Biochemist: The target is a leucine-rich repeat protein from Perkinsela sp. CCAP 1560/4, possibly just one domain of it.

Target sequence: MFLVIACTIATVAGISGADDQQQIQTHCQRECMRKTVNERSAECLQLSSRRVNISDSNCCDWIGVTCLNQLILGIMWDGGTSVKIQSLAWLPASLVVVKIPGKWIRTNLETRLLPKKLRYVNFSRCGLYGPLELRDLPVALEELQLCKNNFTGEIRLTSLPPRMRIIDLERNEITRAFVSNDRLPGSLEKVDLFSTNGPRLVCLDEEEADRRIHLDKLYPKPRVY

Starting nanobody, numbered sequentially along the chain: EVQLQASGGGFVQPGGSLRLSCAASGYTNSRYNVGWFRQAPGKEREFVSAIIQIIITLTYYADSVKGRFTISRDNSKNTVYLQMNSLRAEDTATYYCAPLRGSGYIDDAESYDYWGQGTQVTVSS

A model of the two together, with the target as the first chain:
Amino acid sequence: MFLVIACTIATVAGISGADDQQQIQTHCQRECMRKTVNERSAECLQLSSRRVNISDSNCCDWIGVTCLNQLILGIMWDGGTSVKIQSLAWLPASLVVVKIPGKWIRTNLETRLLPKKLRYVNFSRCGLYGPLELRDLPVALEELQLCKNNFTGEIRLTSLPPRMRIIDLERNEITRAFVSNDRLPGSLEKVDLFSTNGPRLVCLDEEEADRRIHLDKLYPKPRVY
Amino acid sequence: EVQLQASGGGFVQPGGSLRLSCAASGYTNSRYNVGWFRQAPGKEREFVSAIIQIIITLTYYADSVKGRFTISRDNSKNTVYLQMNSLRAEDTATYYCAPLRGSGYIDDAESYDYWGQGTQVTVSS
């Protein structure tokens, strides 16, 4: 279920005009952002974006936030930005790029709740855990960076988004990965599954797995805990 | 603090084509986000197109130019191009390119700094 869609159901029914619908969309977006970060982070981000003679608060002037037509397209917060993420279930529906590596969230990742317009996701080192359902990834997704999390269980590479290029699941706790070479999208460049206790590859088509699926590094970095 | 300069304007008949260039100068070799805006006499500066490199390349167009204009980047020349096809009289304006600040609205001139001189495009019937 798309959270932004739920916020705008009444307006989609033709109750308001185009300008009113955009105002409702930006209101829902603002509420989504307030649920995505904690209250203190929202206050700090708003203060950093203040401009002289602007009385309105909005998320589009927040550091690391990029908008088009008043709607958020990109969120980029690295380790130098003091932002506490409290939920990944409330990302605004307009989002195309999200990069928040190292923001410790420590939650399951419900891929079906990710914004459908996403083309790039980086949630590396976010303390994510539990199962990872790849078939529910956004249809437009091209790159998924999820390295150094705690994802477990099995993954299936049989229903990837048709434009997927890169999946980085290095250093997780996945135990098996199911592959059918004829189900891999032609756009695919690399799937990295390397880890110390790496997954077992299960080849459903009884062929050797496509070379784009990596279980080993040619020159892996030393691992020191 | 990238310095951007727009060039390539001129006179063209309706239905014709022009290619504008936006060349970076200065000491950075990093890719940056570029927006094209235009301003006709007596009107506000309006968004035309943007090319955003925030890991993947994203291109955006104002509705009035979608399908007719194409924005692209040549990394070897550190130059952004705006290919304008099927030009109309209402495309007549001074065209500007500028770098996007680190955050803000891609389609709002207030989100851009270091406006250089524009280049005039005149489409006359």
């Amino acid at each position: 279920m798309f959270l932004v869609i739920a916020c705008t159901i009444a307006t989609v029914a033709g109750i308001s005009g185009a300008d009113d619908q955009q105002q409702i969309q930006t209101h829902c977006q603002r509420e989504c952002m307030r649920k995505t970060v904690n209250e203190r982070s929202a206050e700090c981000l708003q203060l950093s974006s203040r401009r002289v003679n602007i009385s309105d608060s909005n998320c589009c002037d927040w550091i690391g936030v990029t908008c088009l037509n008043q709607l958020i397209l990109g969120i980029m917060w690295d380790g130098g930005t003091s932002v506490k993420i409290q939920s990944l279930a409330w990302l605004p529906a307009s989002l195309v790029v999200v990069k928040i590596p190292g923001k410790w969230i420590r939650t399951n990742l419900e891929t079906r709740l990710l914004p459908k317009k996403l083309r790039y996701v980086n949630f590396s080192r976010c303390g994510l855990y539990g199962p990872l359902e790849l078939r529910d990834l956004p249809v437009a997704l091209e790159e998924l960076q999820l390295c150094k999390n705690n994802f477990t269980g099995e993954i299936r590479l049989t229903s990837l988004p048709p434009r997927m290029r890169i999946i980085d699941l290095e250093r997780n706790e996945i135990t098996r990965a199911f592959v059918s070479n004829d189900r891999l999208p032609g756009s695919l460049e690399k799937v990295d599954l390397f880890s110390t206790n790496g997954p077992r590859l299960v080849c459903l088509d009884e062929e050797e797995a496509d070379r784009r699926i990596h279980l080993d590094k040619l020159y892996p970095k030393p691992r020191v805990y | 603090e990238v310095q951007l300069q727009a060039s390539g304007g001129g006179f063209v008949q309706p239905g014709g084509s022009l290619r504008l260039s936006c060349a970076a100068s200065g000491y950075t070799n990093s890719r940056y986000n570029v927006g094209w805006f235009r301003q006709a006499p007596g009107k506000e500066r309006e968004f035309v197109s943007a090319i955003i490199q925030i890991i993947i390349t994203l291109t955006y167009y104002a509705d009035s130019v979608k399908g007719r204009f194409t924005i692209s980047r040549d990394n070897s020349k550190n130059t952004v191009y705006l290919q304008m096809n099927s030009l109309r009289a209402e495309d007549t304006a001074t065209y500007y390119c500028a770098p996007l600040r680190g955050s803000g609205y891609i389609d709002d001139a207030e989100s851009y700094d270091y406006w250089g001189q524009g280049t005039q495009v005149t489409v006359s019937s």

Structural biologist: All structures and binding effects here are computed, not measured.

Biochemist: The first step combines I55M in the binder's CDR2 with S103D and Y105F in CDR3. What happens?

Structural biologist: The combination is predicted to weaken binding. M55 keeps the isoleucine's contacts with target M76, K99 and Y120 and adds V97. But D103 only grazes the target from W62 to T66, where serine rested against I63. F105 gains target R51 but, lacking a hydroxyl, loses the hydrogen bond to N58. Binder G104 also loses its backbone bond to target C60. The lost bonds may explain it, though no single change can be blamed. We keep the starting design.

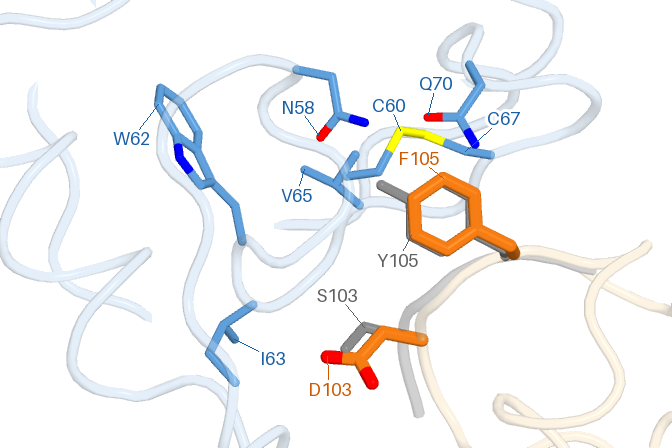
Y105F and S103D near target N58, C60, I63 and Q70, with old side chains gray, new ones orange and target residues blue. Here and below, any dashes link polar atoms that lie close in one sampled model; the discussion ignores those that don't recur across predictions.

Biochemist: What about I55S alone?

Structural biologist: That is expected to help, and it becomes the current lead. Serine stays against target Y120 and gives up M76 and K99. Lost contact doesn't itself explain a gain, but the isoleucine may be too bulky for this spot.

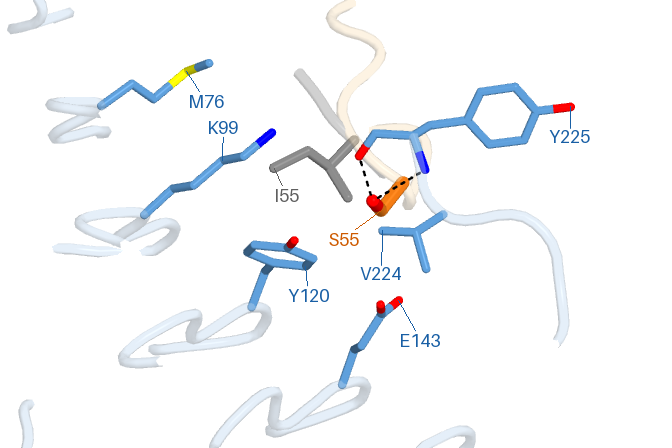
I55S with target M76, K99, Y120 and E143.

Biochemist: Next come L58M in CDR2, with Y105F and I106Y in CDR3.

Structural biologist: Together they are predicted to weaken binding greatly. The variant has no reliable placement on the target, so its contacts can't be read. In the current lead, L58 meets target V96 and R119, Y105 bonds to N58, and I106 lies against L68 and L73 while its backbone pairs with C67. A tyrosine might not fit at 106, but that is a guess with three changes at once. None is kept.

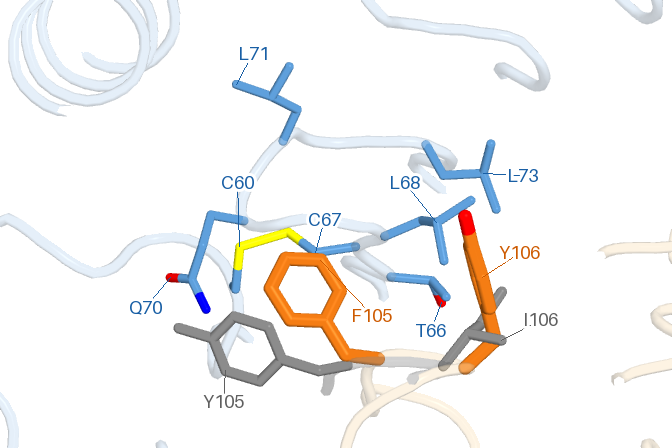
Y105F and I106Y, with the variant laid onto the earlier design's pose, near target C67, L68, Q70 and L73.

Biochemist: How does E110W in CDR3 fare?

Structural biologist: Predicted binding is about the same. The glutamate's salt bridge to target R51 gives way to a tryptophan lying against R50 and R51. Aromatic rings associate well with arginine, so one interaction may replace the other. E110 stays.

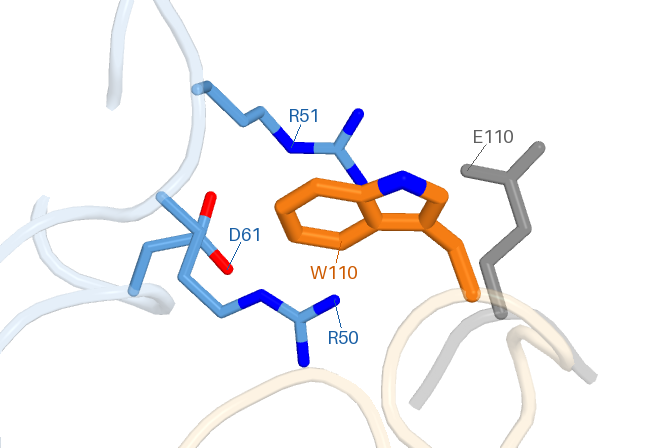
E110W beside target R50, R51 and D61.

Biochemist: And the charge reversal D113K, also in CDR3?

Structural biologist: It is expected to make little difference. The salt bridge to target R50 goes, the lysine finds no lasting partner, and binder R101 loses touch with R50 too. That bridge seems to contribute little, as is common for exposed ion pairs. The current lead stands.

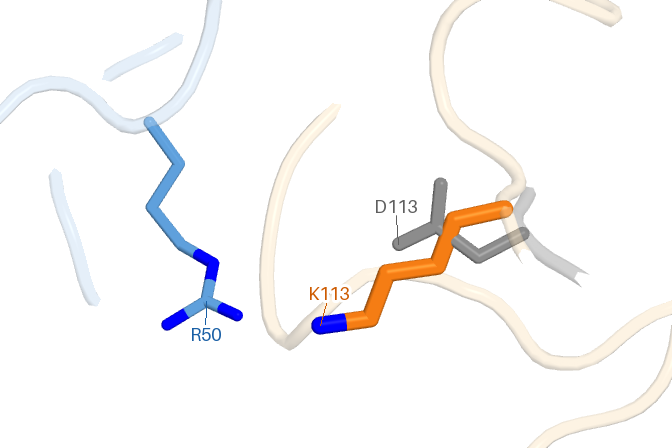
D113K with target R50.

Biochemist: Back in CDR2, what does S55V do?

Structural biologist: It leaves predicted binding essentially unchanged. Valine touches target Y120 as serine does, while binder L58 loses its contact with R119. Since valine matches serine and serine improves on isoleucine, I infer that size matters more than polarity here. We retain S55.

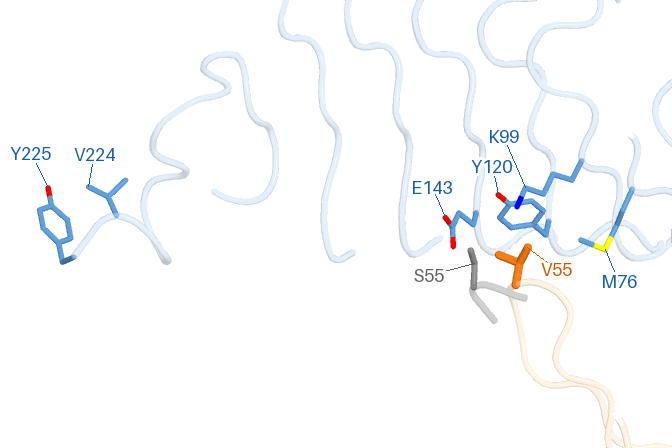
S55V with target M76, K99, Y120 and E143.

Biochemist: Now N29S in CDR1, with Y105N and D107E in CDR3?

Structural biologist: This step is predicted to strengthen binding, and all three changes enter the current lead. Position 29 has no stable contact before or after. N105 gives up the tyrosine's contacts with target N58, C60 and Q70, stays by C67, and hydrogen-bonds to the backbone of N69. The longer E107 keeps the aspartate's contact with L68 and bond to the N69 backbone, and also leans against N69.

Meanwhile, binder R101 no longer sits by the like-charged target R50, and binder D108 loses a salt bridge to R51. A better fit around N69 or less repulsion could be responsible, but the changes can't be credited separately.

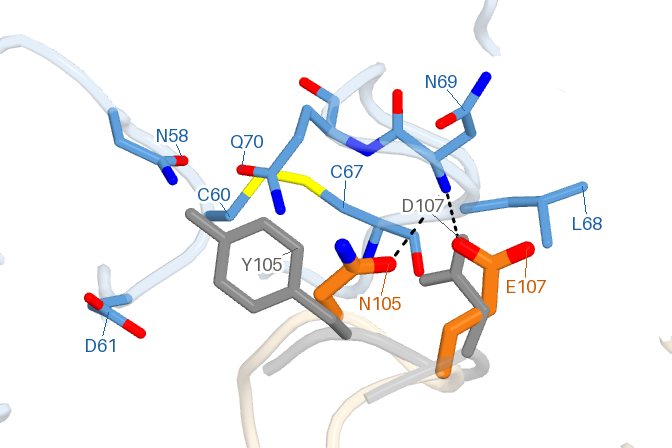
Y105N and D107E near target N58, C67, L68, N69 and Q70.

Biochemist: What is the effect of G104M in CDR3?

Structural biologist: It is expected to hurt. The glycine's backbone hydrogen-bonds to the backbones of target C60, V65 and C67. Methionine keeps only the C67 bond, and new contacts don't compensate, either its own with R51 or those of binder S103 with G64 and V65. Having no side chain probably lets glycine approach the target's strand closely, so it stays.

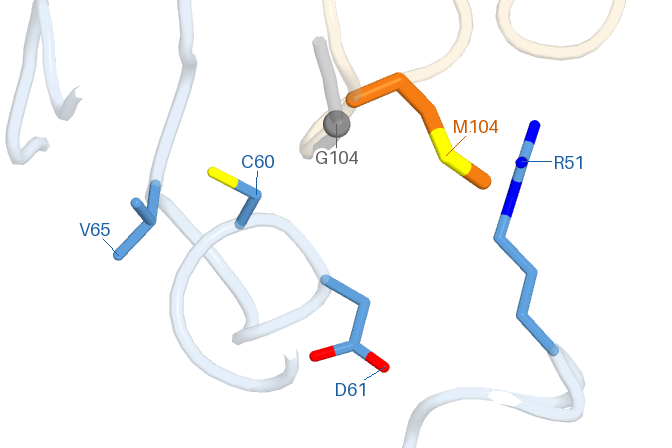
G104M with target R51, C60, D61 and V65.

Biochemist: Then R31N in CDR1, with I54L and I56L in CDR2?

Structural biologist: The prediction is roughly level with the current lead. Neither residue at 31 holds a contact. L54 adds target T66 and L73 to M76 and V97, and L56 adds V97 to R119 and Y120, while binder L58 loses V96. This largely hydrophobic patch seems to accept either isomer, and touching more residues brings no evident gain. These changes are dropped.

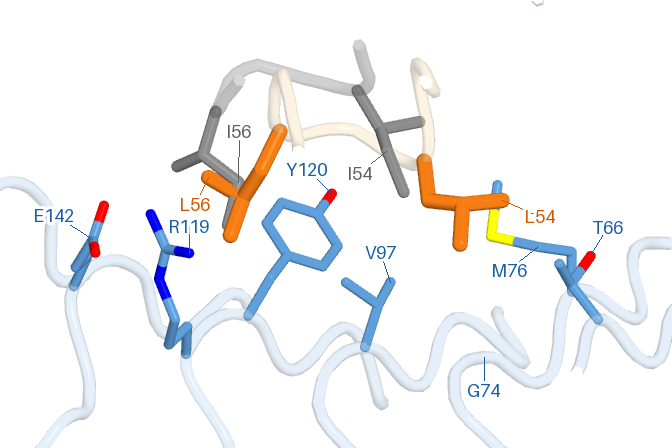
I54L and I56L near target T66, M76, V97, R119 and Y120.

Biochemist: How about I56N in CDR2, with G102V and G104K in CDR3?

Structural biologist: The set is expected to hurt badly and is not kept. N56 loses the isoleucine's hold on target R119 and Y120. V102 only brushes G64, to which the glycine made a backbone bond, and K104 keeps the bonds to C60 and C67 but loses V65. Binder T57 gains a backbone bond to R119, yet S55 loses Y120 and L58 loses V96. Both loops are disturbed, so the blame can't be apportioned.

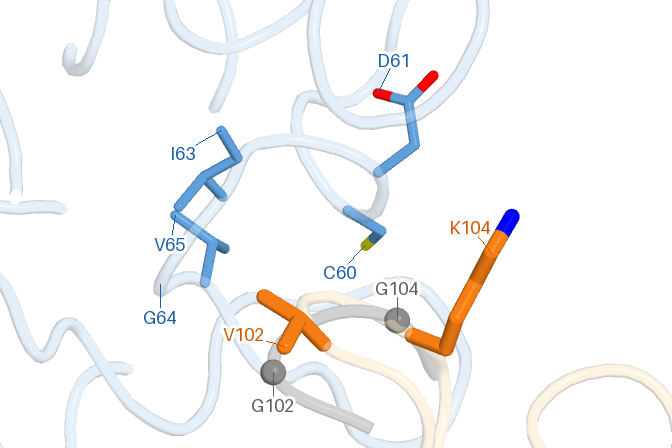
G102V and G104K beside target C60, I63, G64 and V65.

Biochemist: What does G102L do by itself?

Structural biologist: No real shift in binding is predicted. Leucine preserves the backbone bond to target G64 and adds contact with I63. There appears to be room for a side chain at 102, but no benefit from this one, and the glycine remains.

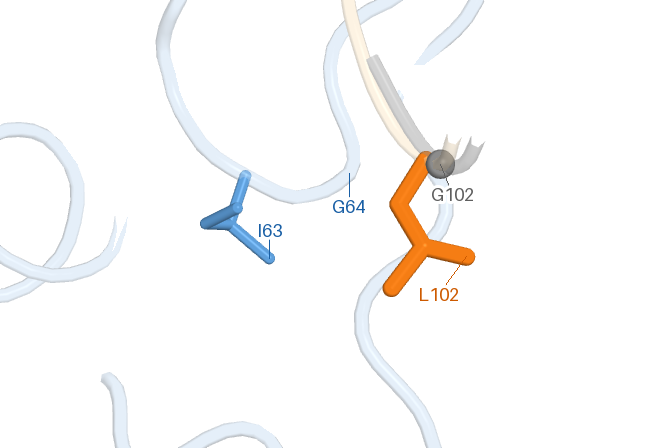
G102L with target I63 and G64.

Biochemist: And G104F by itself?

Structural biologist: It is predicted to weaken binding sharply. The backbone bonds to target C60 and V65 disappear, leaving C67, and the ring gains no steady contact in return. Its bulk probably pushes the loop off the strand. We keep G104.

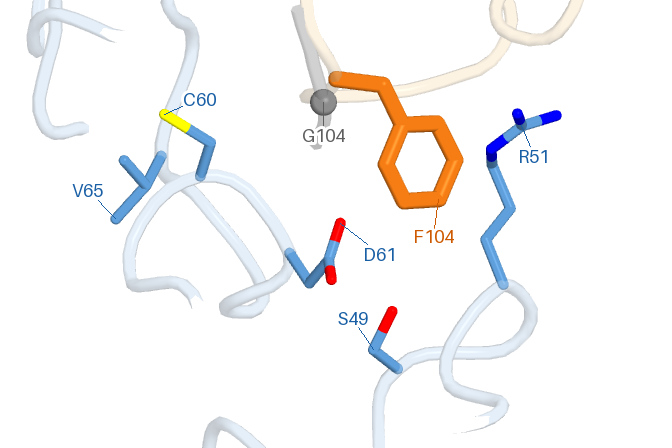
G104F with target R51, C60, D61 and V65.

Biochemist: What about R101F, S103D and G104A, all in CDR3?

Structural biologist: A large loss of binding is predicted, so the current lead holds. F101 just skims target R50, where the arginine now has no stable contact. D103 keeps the serine's contact with I63 but loses D61, perhaps through charge repulsion. A104 loses the bonds to C60 and V65, and binder I106 trades L68 for T66. The alanine isn't tested alone, but every replacement tried at 104 loses the V65 bond, suggesting that even a methyl group is too much.

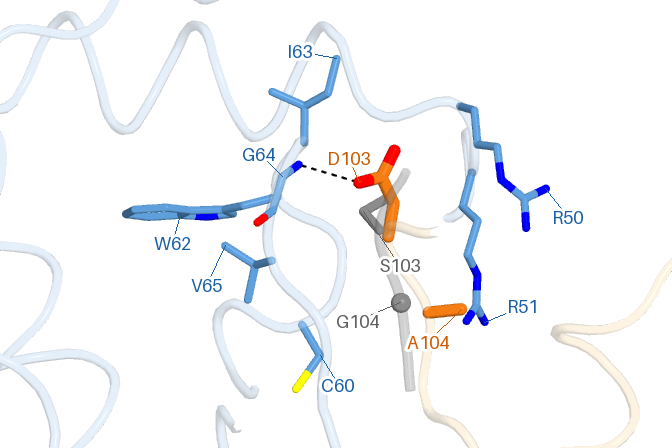
S103D and G104A near target C60, I63, G64 and V65.

Biochemist: How does L100I in CDR3 turn out?

Structural biologist: This change is expected to help and joins the current lead. Leucine only grazes target T66, and isoleucine makes no lasting contact, so local contacts don't explain it. The differences appear in CDR2: I54 gains target Y120, S55 exchanges Y120 for a hydrogen bond to E143, and T57 gains a backbone bond to R119. The branched side chain may subtly alter how the nanobody sits.

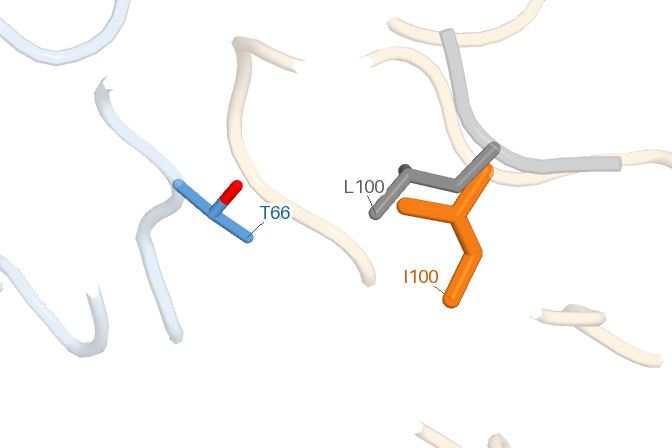
L100I with target T66.

Biochemist: Which design is best overall?

Structural biologist: The one carrying N29S, I55S, L100I, Y105N and D107E. It is predicted to bind far more strongly than the starting design, and its modelled interface is confident.

Final sequence: EVQLQASGGGFVQPGGSLRLSCAASGYTSSRYNVGWFRQAPGKEREFVSAIIQISITLTYYADSVKGRFTISRDNSKNTVYLQMNSLRAEDTATYYCAPIRGSGNIEDAESYDYWGQGTQVTVSS

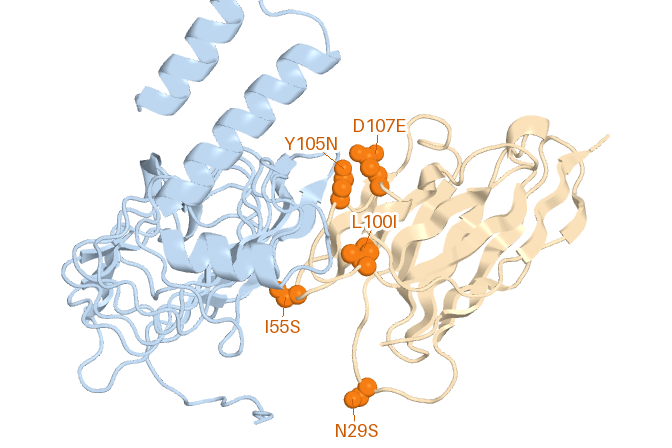
The whole final complex, with the target pale blue, the binder pale orange and side chains that differ from the start as orange spheres.

Biochemist: So what does this target want from a binder?

Structural biologist: Above all, the predictions favor a CDR3 that pairs backbone to backbone with the target's V65 to C67 strand and neighboring loop. Binder G102 bonds to target G64 and V65, G104 to C60, V65 and C67, and I106 to C67. Position 104 needs glycine, whereas 102 tolerates leucine. Binder I106, E107 and framework Y60 cover target L68. The polar pair N105 and E107 is favored alongside, though never tested separately; in the final model, N105 touches target Q70 and E107 bonds to the N69 backbone.

In CDR2, they favor aliphatic side chains at 54, 56 and 58 against target V96, V97, R119 and Y120, with a small residue at 55, where serine can reach E143. Isoleucine at 100 seems to help indirectly, while the salt bridges from binder 110 and 113 each appear dispensable.

The clearest thing to avoid is a side chain at 104, followed by isoleucine at 55. D103, F105, Y106 and N56 in the binder also deserve caution, although they appear only in combinations predicted to weaken binding, so their individual effects are unknown.